# Recognition of a Profftella acyl carrier protein by a nanobody

The target was the PedN-like acyl carrier protein from Profftella.

Target sequence: MTKNNIFNVIKKNILDTLPKISPHIISYEKKLVDLGANSVDRIEIIIMSMKDLNIKIPLLNFSKVSTIEDLINVFFAKLN

Starting nanobody, numbered sequentially along the chain: EVQLVESGGGLVQAGGSLRLSCVASGIIIRDHGMAWYRQPPGNERDWVATIFDDDLLYADSVKGRFTVSRDNAKNTLYLQMNSLEPEDTATYYCWDYYERIWGQGTLVTVSS

Modelled complex:
């Protein structure tokens, strides 16, 4: 599983959770909070991405996630 | 077909307790992330609690008073509500993150 594949999964779930966001502003360095995601939105994006990636990671492991790249790296470490 | 059916709502005095149930069909609740939300009269739906695997998350307004749990044998999600306050008055809904579906809701009214 590549980081770009993981990014595409996260991007889909961001758009499903925050449907007013334009797809082109979603990038590795973007902070979820700057896209308008509150703490509840973050939980939904994370859980749905774990479903799509067929993994389960304790939610505490995401406590320091700020950017989309941070989220990618947590998933990437579990998958590889 | 996936369905979620909430029950256990009713009228309760402030300081009282109530346990809500959400019976799921068409899914195995153990394998899903689930949540409770509530919609106070005339207001938007607010997040209350999430259960995902062994992780439990709570809104600050309910921490220490509400407990989310599940009974996998009965395929049922629970919300134990203690020390109820009038501001807890709402229609309570269960939510399945994986299917993105709501139940019909159960009304909780807390009298002062």
């Amino acid at each position: 599983m590549t980081k770009n594949n993981i990014f595409n999964v996260i991007k889909k779930n961001i758009l499903d959770t925050l449907p007013k966001i334009s797809p082109h502003i979603i990038s590795y360095e973007k902070k979820l909070v700057d896209l308008g995601a509150n703490s509840v939105d973050r939980i939904e994006i994370i859980i749905m991405s774990m479903k799509d990636l067929n993994i389960k990671i304790p939610l505490l492991n995401f406590s320091k996630v700020s950017t989309i790249e941070d989220l990618i790296n947590v998933f990437f470490a579990k998958l590889n | 077909e996936v369905q979620l059916v909430e029950s256990g709502g009713g009228l309760v005095q402030a300081g009282g307790s109530l346990r809500l149930s959400c019976v799921a069909s068409g899914i195995i609740i153990r394998d899903h992330g689930m949540a409770w939300y509530r919609q106070p009269p005339g207001n938007e739906r607010d997040w209350v609690a999430t259960i995902f695997d062994d992780d439990l998350l709570y809104a600050d307004s309910v921490k220490g008073r509400f407990t989310v749990s599940r009974d996998n044998a009965k395929n049922t999600l629970y919300l134990q509500m203690n020390s109820l306050e009038p501001e807890d008055t709402a229609t309570y809904y269960c939510w399945d993150y994986y299917e993105r579906i709501w139940g019909q809701g159960t009304l909780v009214t807390v009298s002062s």

Every structure and outcome described here was predicted, and none was measured.

## Binder loops facing target Ile47 and Leu59

For the first candidate, Leu57Gln with Tyr98Asp, predicted affinity declined. Binder Gln57 kept target Ile43 but lost Leu59, while binder Asp98 gave up target Ile47 and formed a salt bridge with Lys51. The bridge from binder Arg100 to target Glu44 also disappeared. New contacts with target Lys56 apparently did not repay these losses, and the starting nanobody remained the parent sequence, the best design so far.

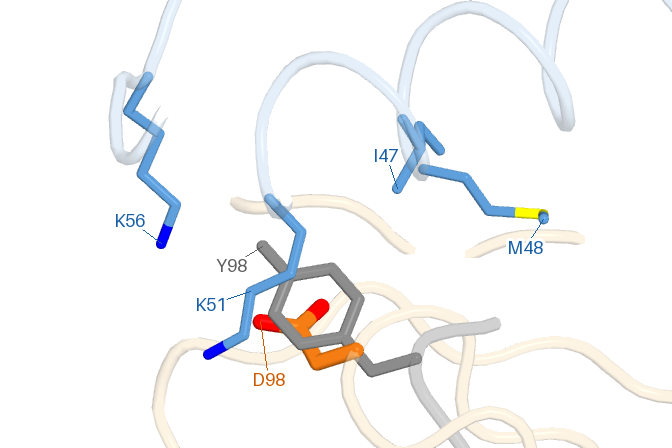
Tyr98Asp near target Ile47 and Lys51, with the old side chain gray, the new one orange and target residues blue. Here and below, any dashes link polar atoms that lie close in one sampled model; only those that persist from model to model count as bonds in the text.

With Phe52Met, Trp95Asn, Tyr97Phe and Tyr98His in place, predicted binding fell sharply. In the parent sequence, Phe52 lay against target Ile47, Met50 and Leu59, and both binder tyrosines also met target Ile47. No reliable complex emerged, so disruption of this aromatic cover was only a possible cause.

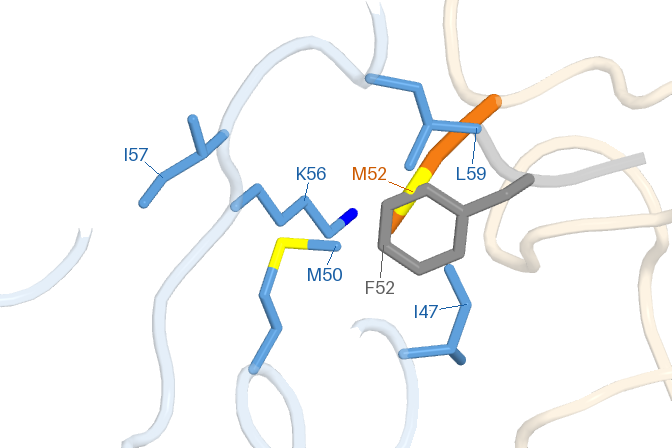
Phe52Met beside target Ile47, Met50 and Leu59.

Making Asp31Phe, Asp55Tyr, Tyr97Leu and Tyr98Leu sent predicted binding far down. Binder Asp31 had only grazed target Lys56, but binder Asp55 had hydrogen-bonded to the backbone of target Leu59. The candidate could not be placed with confidence, and added hydrophobicity seemed no substitute for specific contacts.

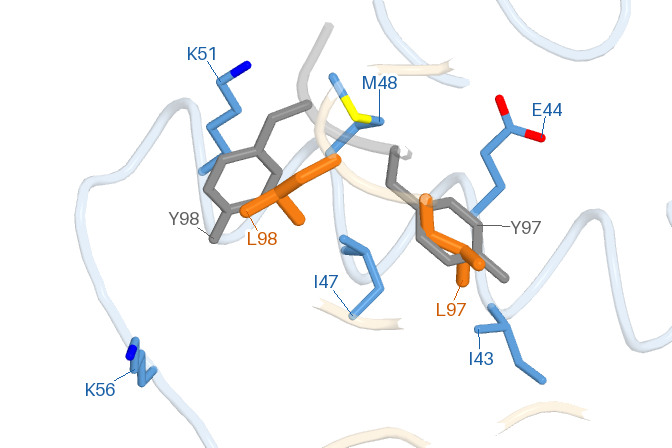
Tyr97Leu and Tyr98Leu near target Glu44, Ile47 and Lys51.

For the candidate carrying Asp55Asn and Tyr98Met, computed affinity declined steeply. Asparagine preserved the size of binder Asp55 without its charge, and methionine removed the ring that had rested on target Ile47 and Lys51. Either loss could have mattered, and the binding geometry was left uncertain.

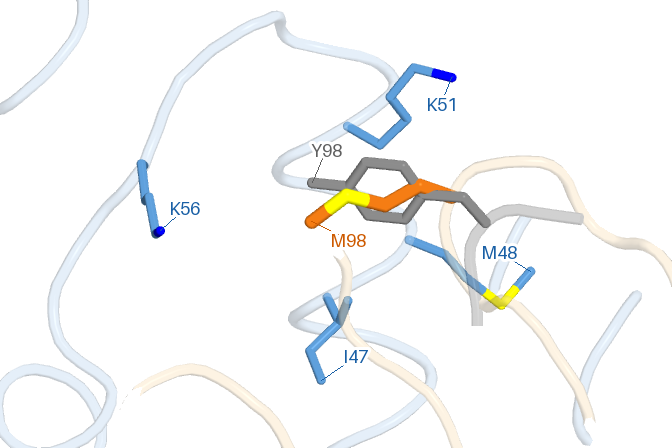
Tyr98Met beside target Ile47 and Lys51.

With Arg30Ile, Asp55Met, Leu57Met and Arg100Lys in place, modelled binding fell heavily. Binder position 30 remained marginal. Binder Met55 touched target Leu60 but made no backbone hydrogen bond, and neither new methionine held target Leu59. Binder Lys100 lay against target Met48, whereas arginine had paired with Glu44. Losing both polar links plausibly contributed.

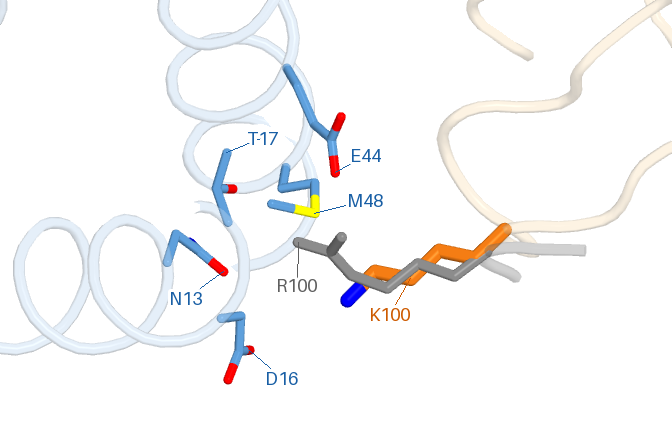
Arg100Lys among target Asp16, Glu44 and Met48.

Introducing Asp53Leu, Asp55Tyr, Leu57Ile and Tyr97Gly drove expected binding far down. The substitutions removed both the carboxylate at the target Leu59 backbone and the ring over target Glu44 and Ile47. Without a dependable model of the complex, their effects remained conjectural.

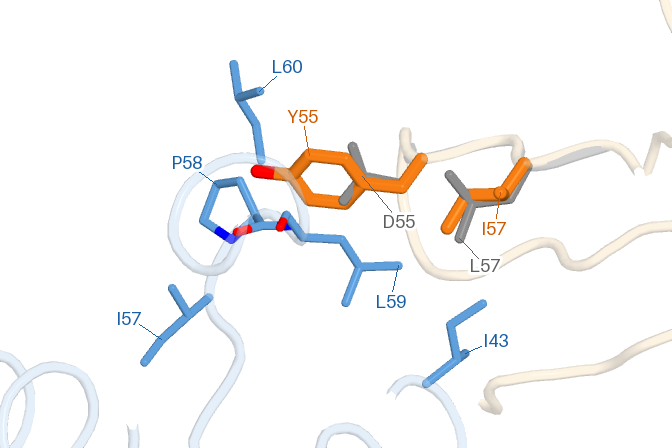
Asp55Tyr and Leu57Ile, overlaid on the parent pose, near target Ile43, Pro58 and Leu59.

## CDR1 and CDR2 around target Ile47

For the Gly33Ala candidate, predicted affinity improved. Glycine had made no steady target contact, whereas alanine reached target Ile47, although binder Tyr98 lost its own contact with that residue. The added methyl group probably filled a small hydrophobic space and may also have stiffened CDR1. Ala33 entered the parent sequence.

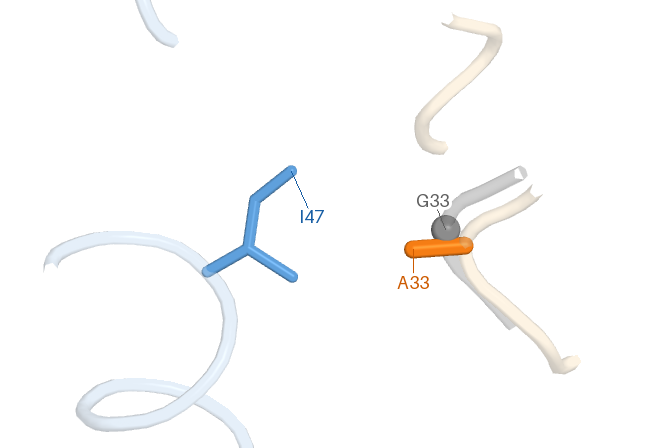
Gly33Ala beside target Ile47.

With Thr50Leu, Phe52Val, Leu57Met and Tyr97Ala in place, computed binding fell sharply. Binder Leu50 gained target Ile47 and Leu59, and binder Asp53 formed a salt bridge with target Lys56. However, the binder's small Val52 and Ala97 scarcely reached the target, and its Met57 lost target Ile43. The two rings apparently supplied more than the new contacts replaced.

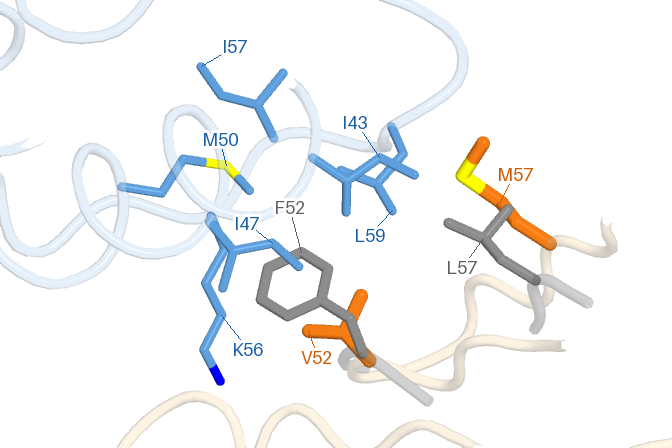
Phe52Val and Leu57Met near target Ile43, Ile47, Met50 and Leu59.

Making Ala33Met, Phe52Tyr, Asp55Ser and Tyr98Asn took predicted binding far down, leaving no trustworthy complex. Methionine may have crowded the space that alanine occupied beside target Ile47, and serine may have been too short to reach the target Leu59 backbone. Neither idea was tested separately.

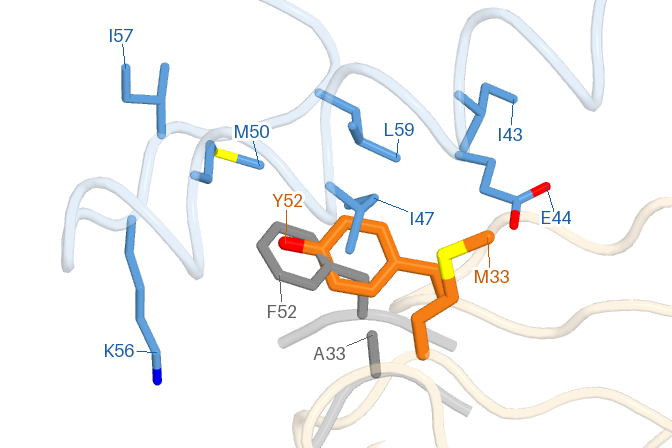
Phe52Tyr and Ala33Met near target Ile47, Met50 and Leu59.

## CDR2 along the target from Lys56 to Leu60

For the Asp55Arg candidate, modelled affinity declined greatly. This substitution alone left the binder without a credible placement. Aspartate can accept a hydrogen bond from a backbone NH such as that of target Leu59, whereas arginine's long, positive side chain is a donor and probably suited the site poorly.

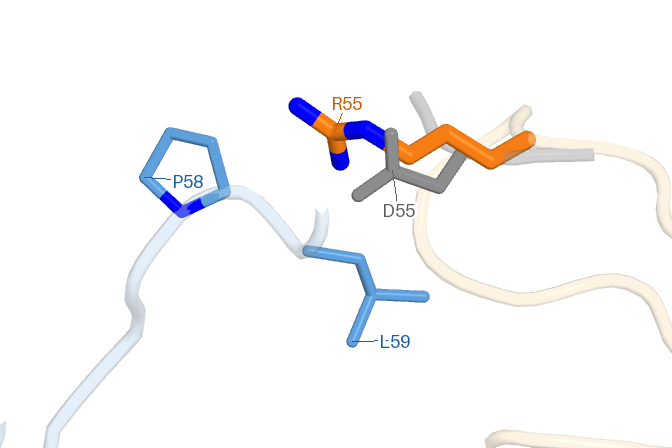
Asp55Arg beside target Pro58 and Leu59.

With Asp55Glu and Arg100Lys in place, predicted binding rose. Binder Glu55, one methylene longer than aspartate, hydrogen-bonded to the backbone of both target Leu59 and Leu60 and rested against Pro58. The salt bridge from binder position 100 moved from target Glu44 to Asp16. Binder Asp53 also paired with target Lys56, while binder Phe52 lost target Ile47. The longer reach of the carboxylate offered an attractive explanation, but neither substitution was isolated. Both were carried forward.

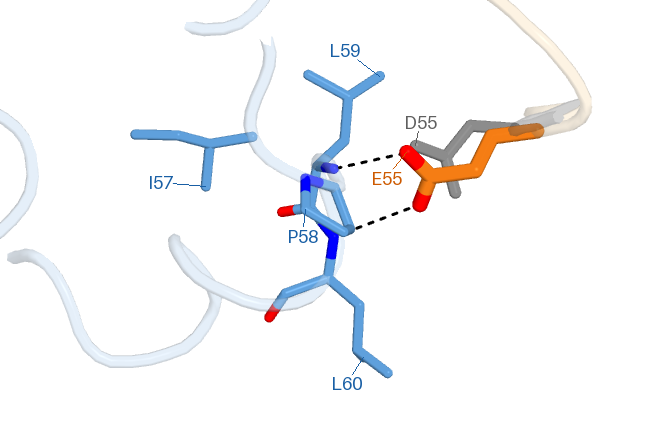
Asp55Glu beside target Pro58, Leu59 and Leu60.

Introducing Thr50Ser, Asp53His, Glu55Ser and Leu57Trp sent expected binding steeply down. The candidate lacked the acids that had engaged target Lys56 and the nearby backbone, and tryptophan may have been too bulky beside target Ile43 and Leu59. Its modelled position was too uncertain to confirm either reading.

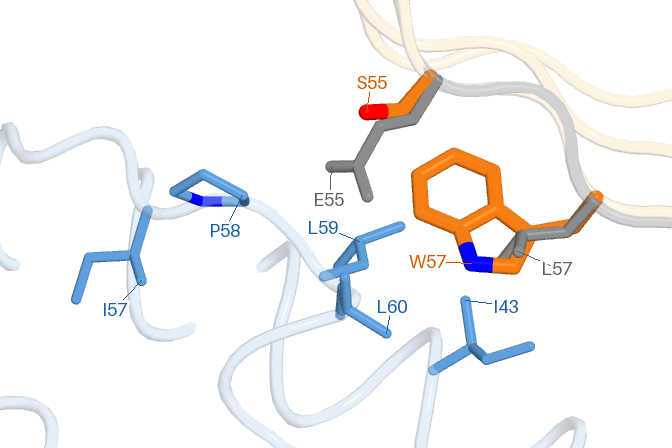
Leu57Trp and Glu55Ser, overlaid on the parent pose, near target Ile43, Leu59 and Leu60.

For the candidate combining Phe52Tyr, Asp53Glu, Asp54Glu and Leu56Ile, computed affinity improved. Binder Tyr52 regained target Ile47 while keeping Met50 and Leu59, and binder Glu53 preserved the salt bridge to target Lys56. Binder positions 54 and 56 made no steady contact before or after. Fuller aromatic packing may have helped, although tyrosine had also appeared in an earlier, much poorer combination and could not take sole credit. All four substitutions joined the parent sequence.

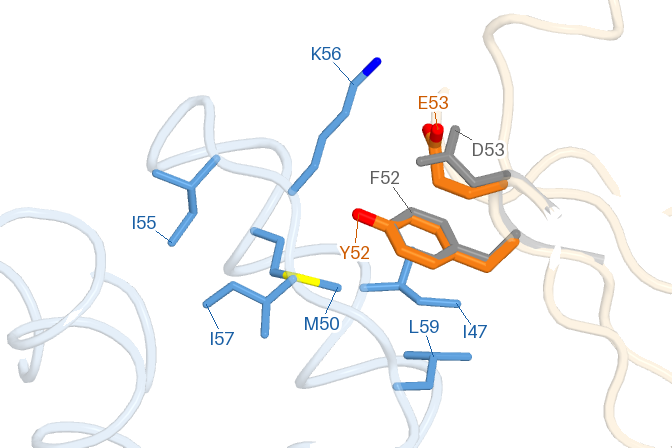
Phe52Tyr and Asp53Glu near target Ile47, Met50, Lys56 and Leu59.

## Aromatic and charged side chains of CDR2 and CDR3

With Tyr52Phe, Glu55Asp, Tyr98Asn and Lys100Arg in place, predicted binding fell markedly, and no reliable arrangement was found. Three substitutions restored residues that had supported an interface earlier. That cast suspicion on Tyr98Asn, which removed the ring against target Lys51, although the reversions may also have undone earlier gains.

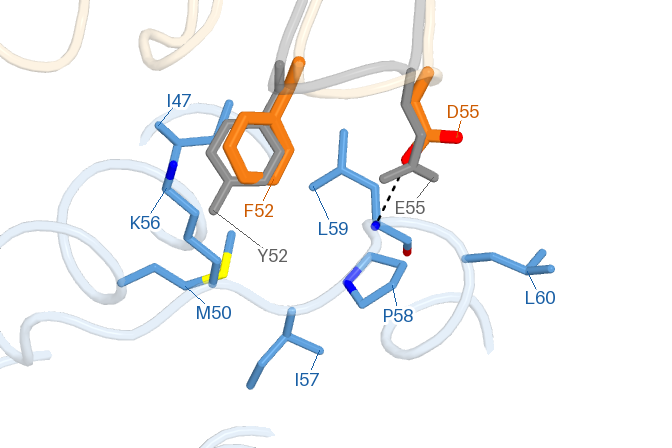
Tyr52Phe and Glu55Asp near target Ile47, Met50, Leu59 and Leu60.

Making Thr50Ser, Glu53Tyr, Tyr98Ser and Lys100Val brought modelled binding far down. The binder lost the charged partners of target Lys56 and Asp16, along with the ring on target Lys51. These losses were plausible causes, but no convincing complex was available to show their effect.

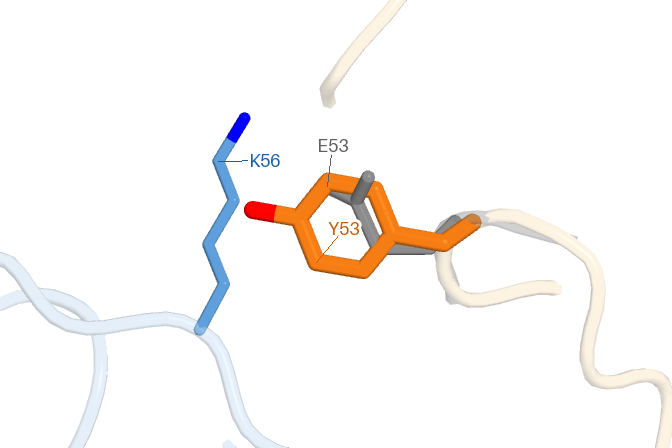
Glu53Tyr, overlaid on the parent pose, beside target Lys56.

For the Glu55Phe candidate, predicted affinity declined sharply. Phenylalanine still lay against target Pro58, but the packing on target Leu59 and the backbone hydrogen bonds to Leu59 and Leu60 were gone. This lone substitution suggested that the segment, despite its hydrophobic side chains, was best met by a hydrogen-bond acceptor at binder position 55.

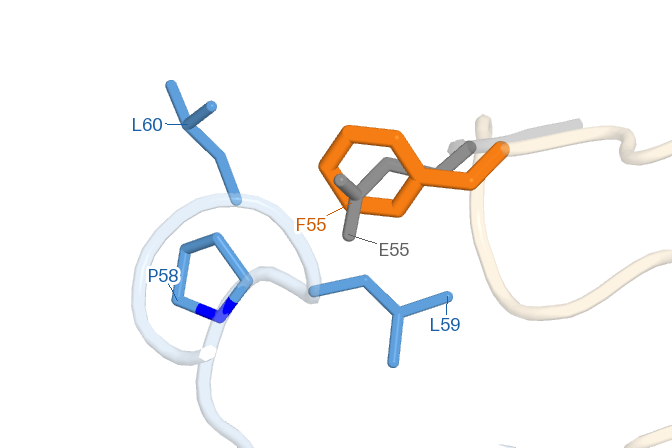
Glu55Phe beside target Pro58, Leu59 and Leu60.

With Tyr52Leu and Tyr97Asn in place, computed binding fell greatly. Binder Leu52 kept target Leu59 but lost Ile47 and Met50. Binder Asn97 hydrogen-bonded to target Glu44 instead of covering it and Ile47. Binder Tyr98 and Lys100 picked up target Ile47 and Met48, respectively, which apparently did not make up for the missing rings.

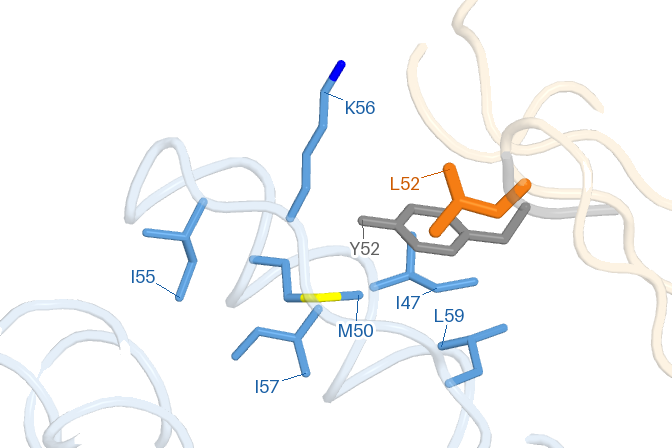
Tyr52Leu near target Ile47, Met50 and Leu59.

## The interface as a whole

The best design carried Gly33Ala, Phe52Tyr, Asp53Glu, Asp54Glu, Asp55Glu, Leu56Ile and Arg100Lys. It was predicted to bind far better than the starting nanobody, and its interface was modelled with confidence.

Final sequence: EVQLVESGGGLVQAGGSLRLSCVASGIIIRDHAMAWYRQPPGNERDWVATIYEEEILYADSVKGRFTVSRDNAKNTLYLQMNSLEPEDTATYYCWDYYEKIWGQGTLVTVSS

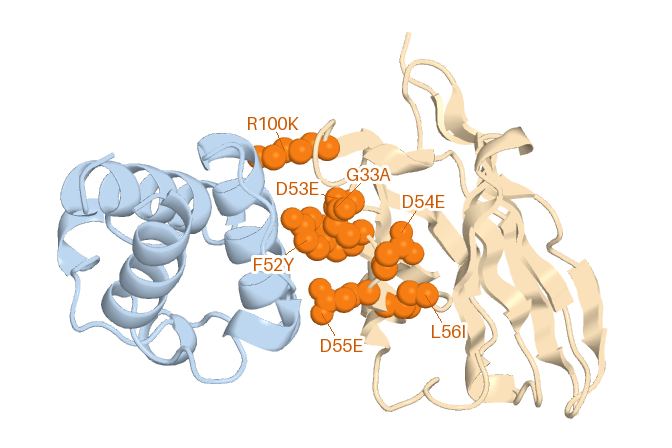
The final complex, with the target pale blue, the binder pale orange and side chains that differ from the start as orange spheres.

The predictions favored hydrophobic cover over the target's helical face. On the binder, this meant a small alanine at 33 against target Ile47, aromatic rings at 52 and 97 around the same residue, and leucine at 57 against target Ile43 and Leu59. Binder Tyr98 rested on target Lys51, and the framework's Trp47, which was never varied, covered target Val40 and Ile43.

Beside that cover, the predictions favored a carboxylate at binder position 55, with glutamate reaching the backbone of both target Leu59 and Leu60. An acid at binder position 53 complemented target Lys56, and lysine at 100 complemented target Asp16. The clearest substitutions to avoid were arginine and phenylalanine at 55. Replacing the rings at 52, 97 or 98 with nonaromatic side chains was also consistently disfavored, although that evidence came only from combined substitutions.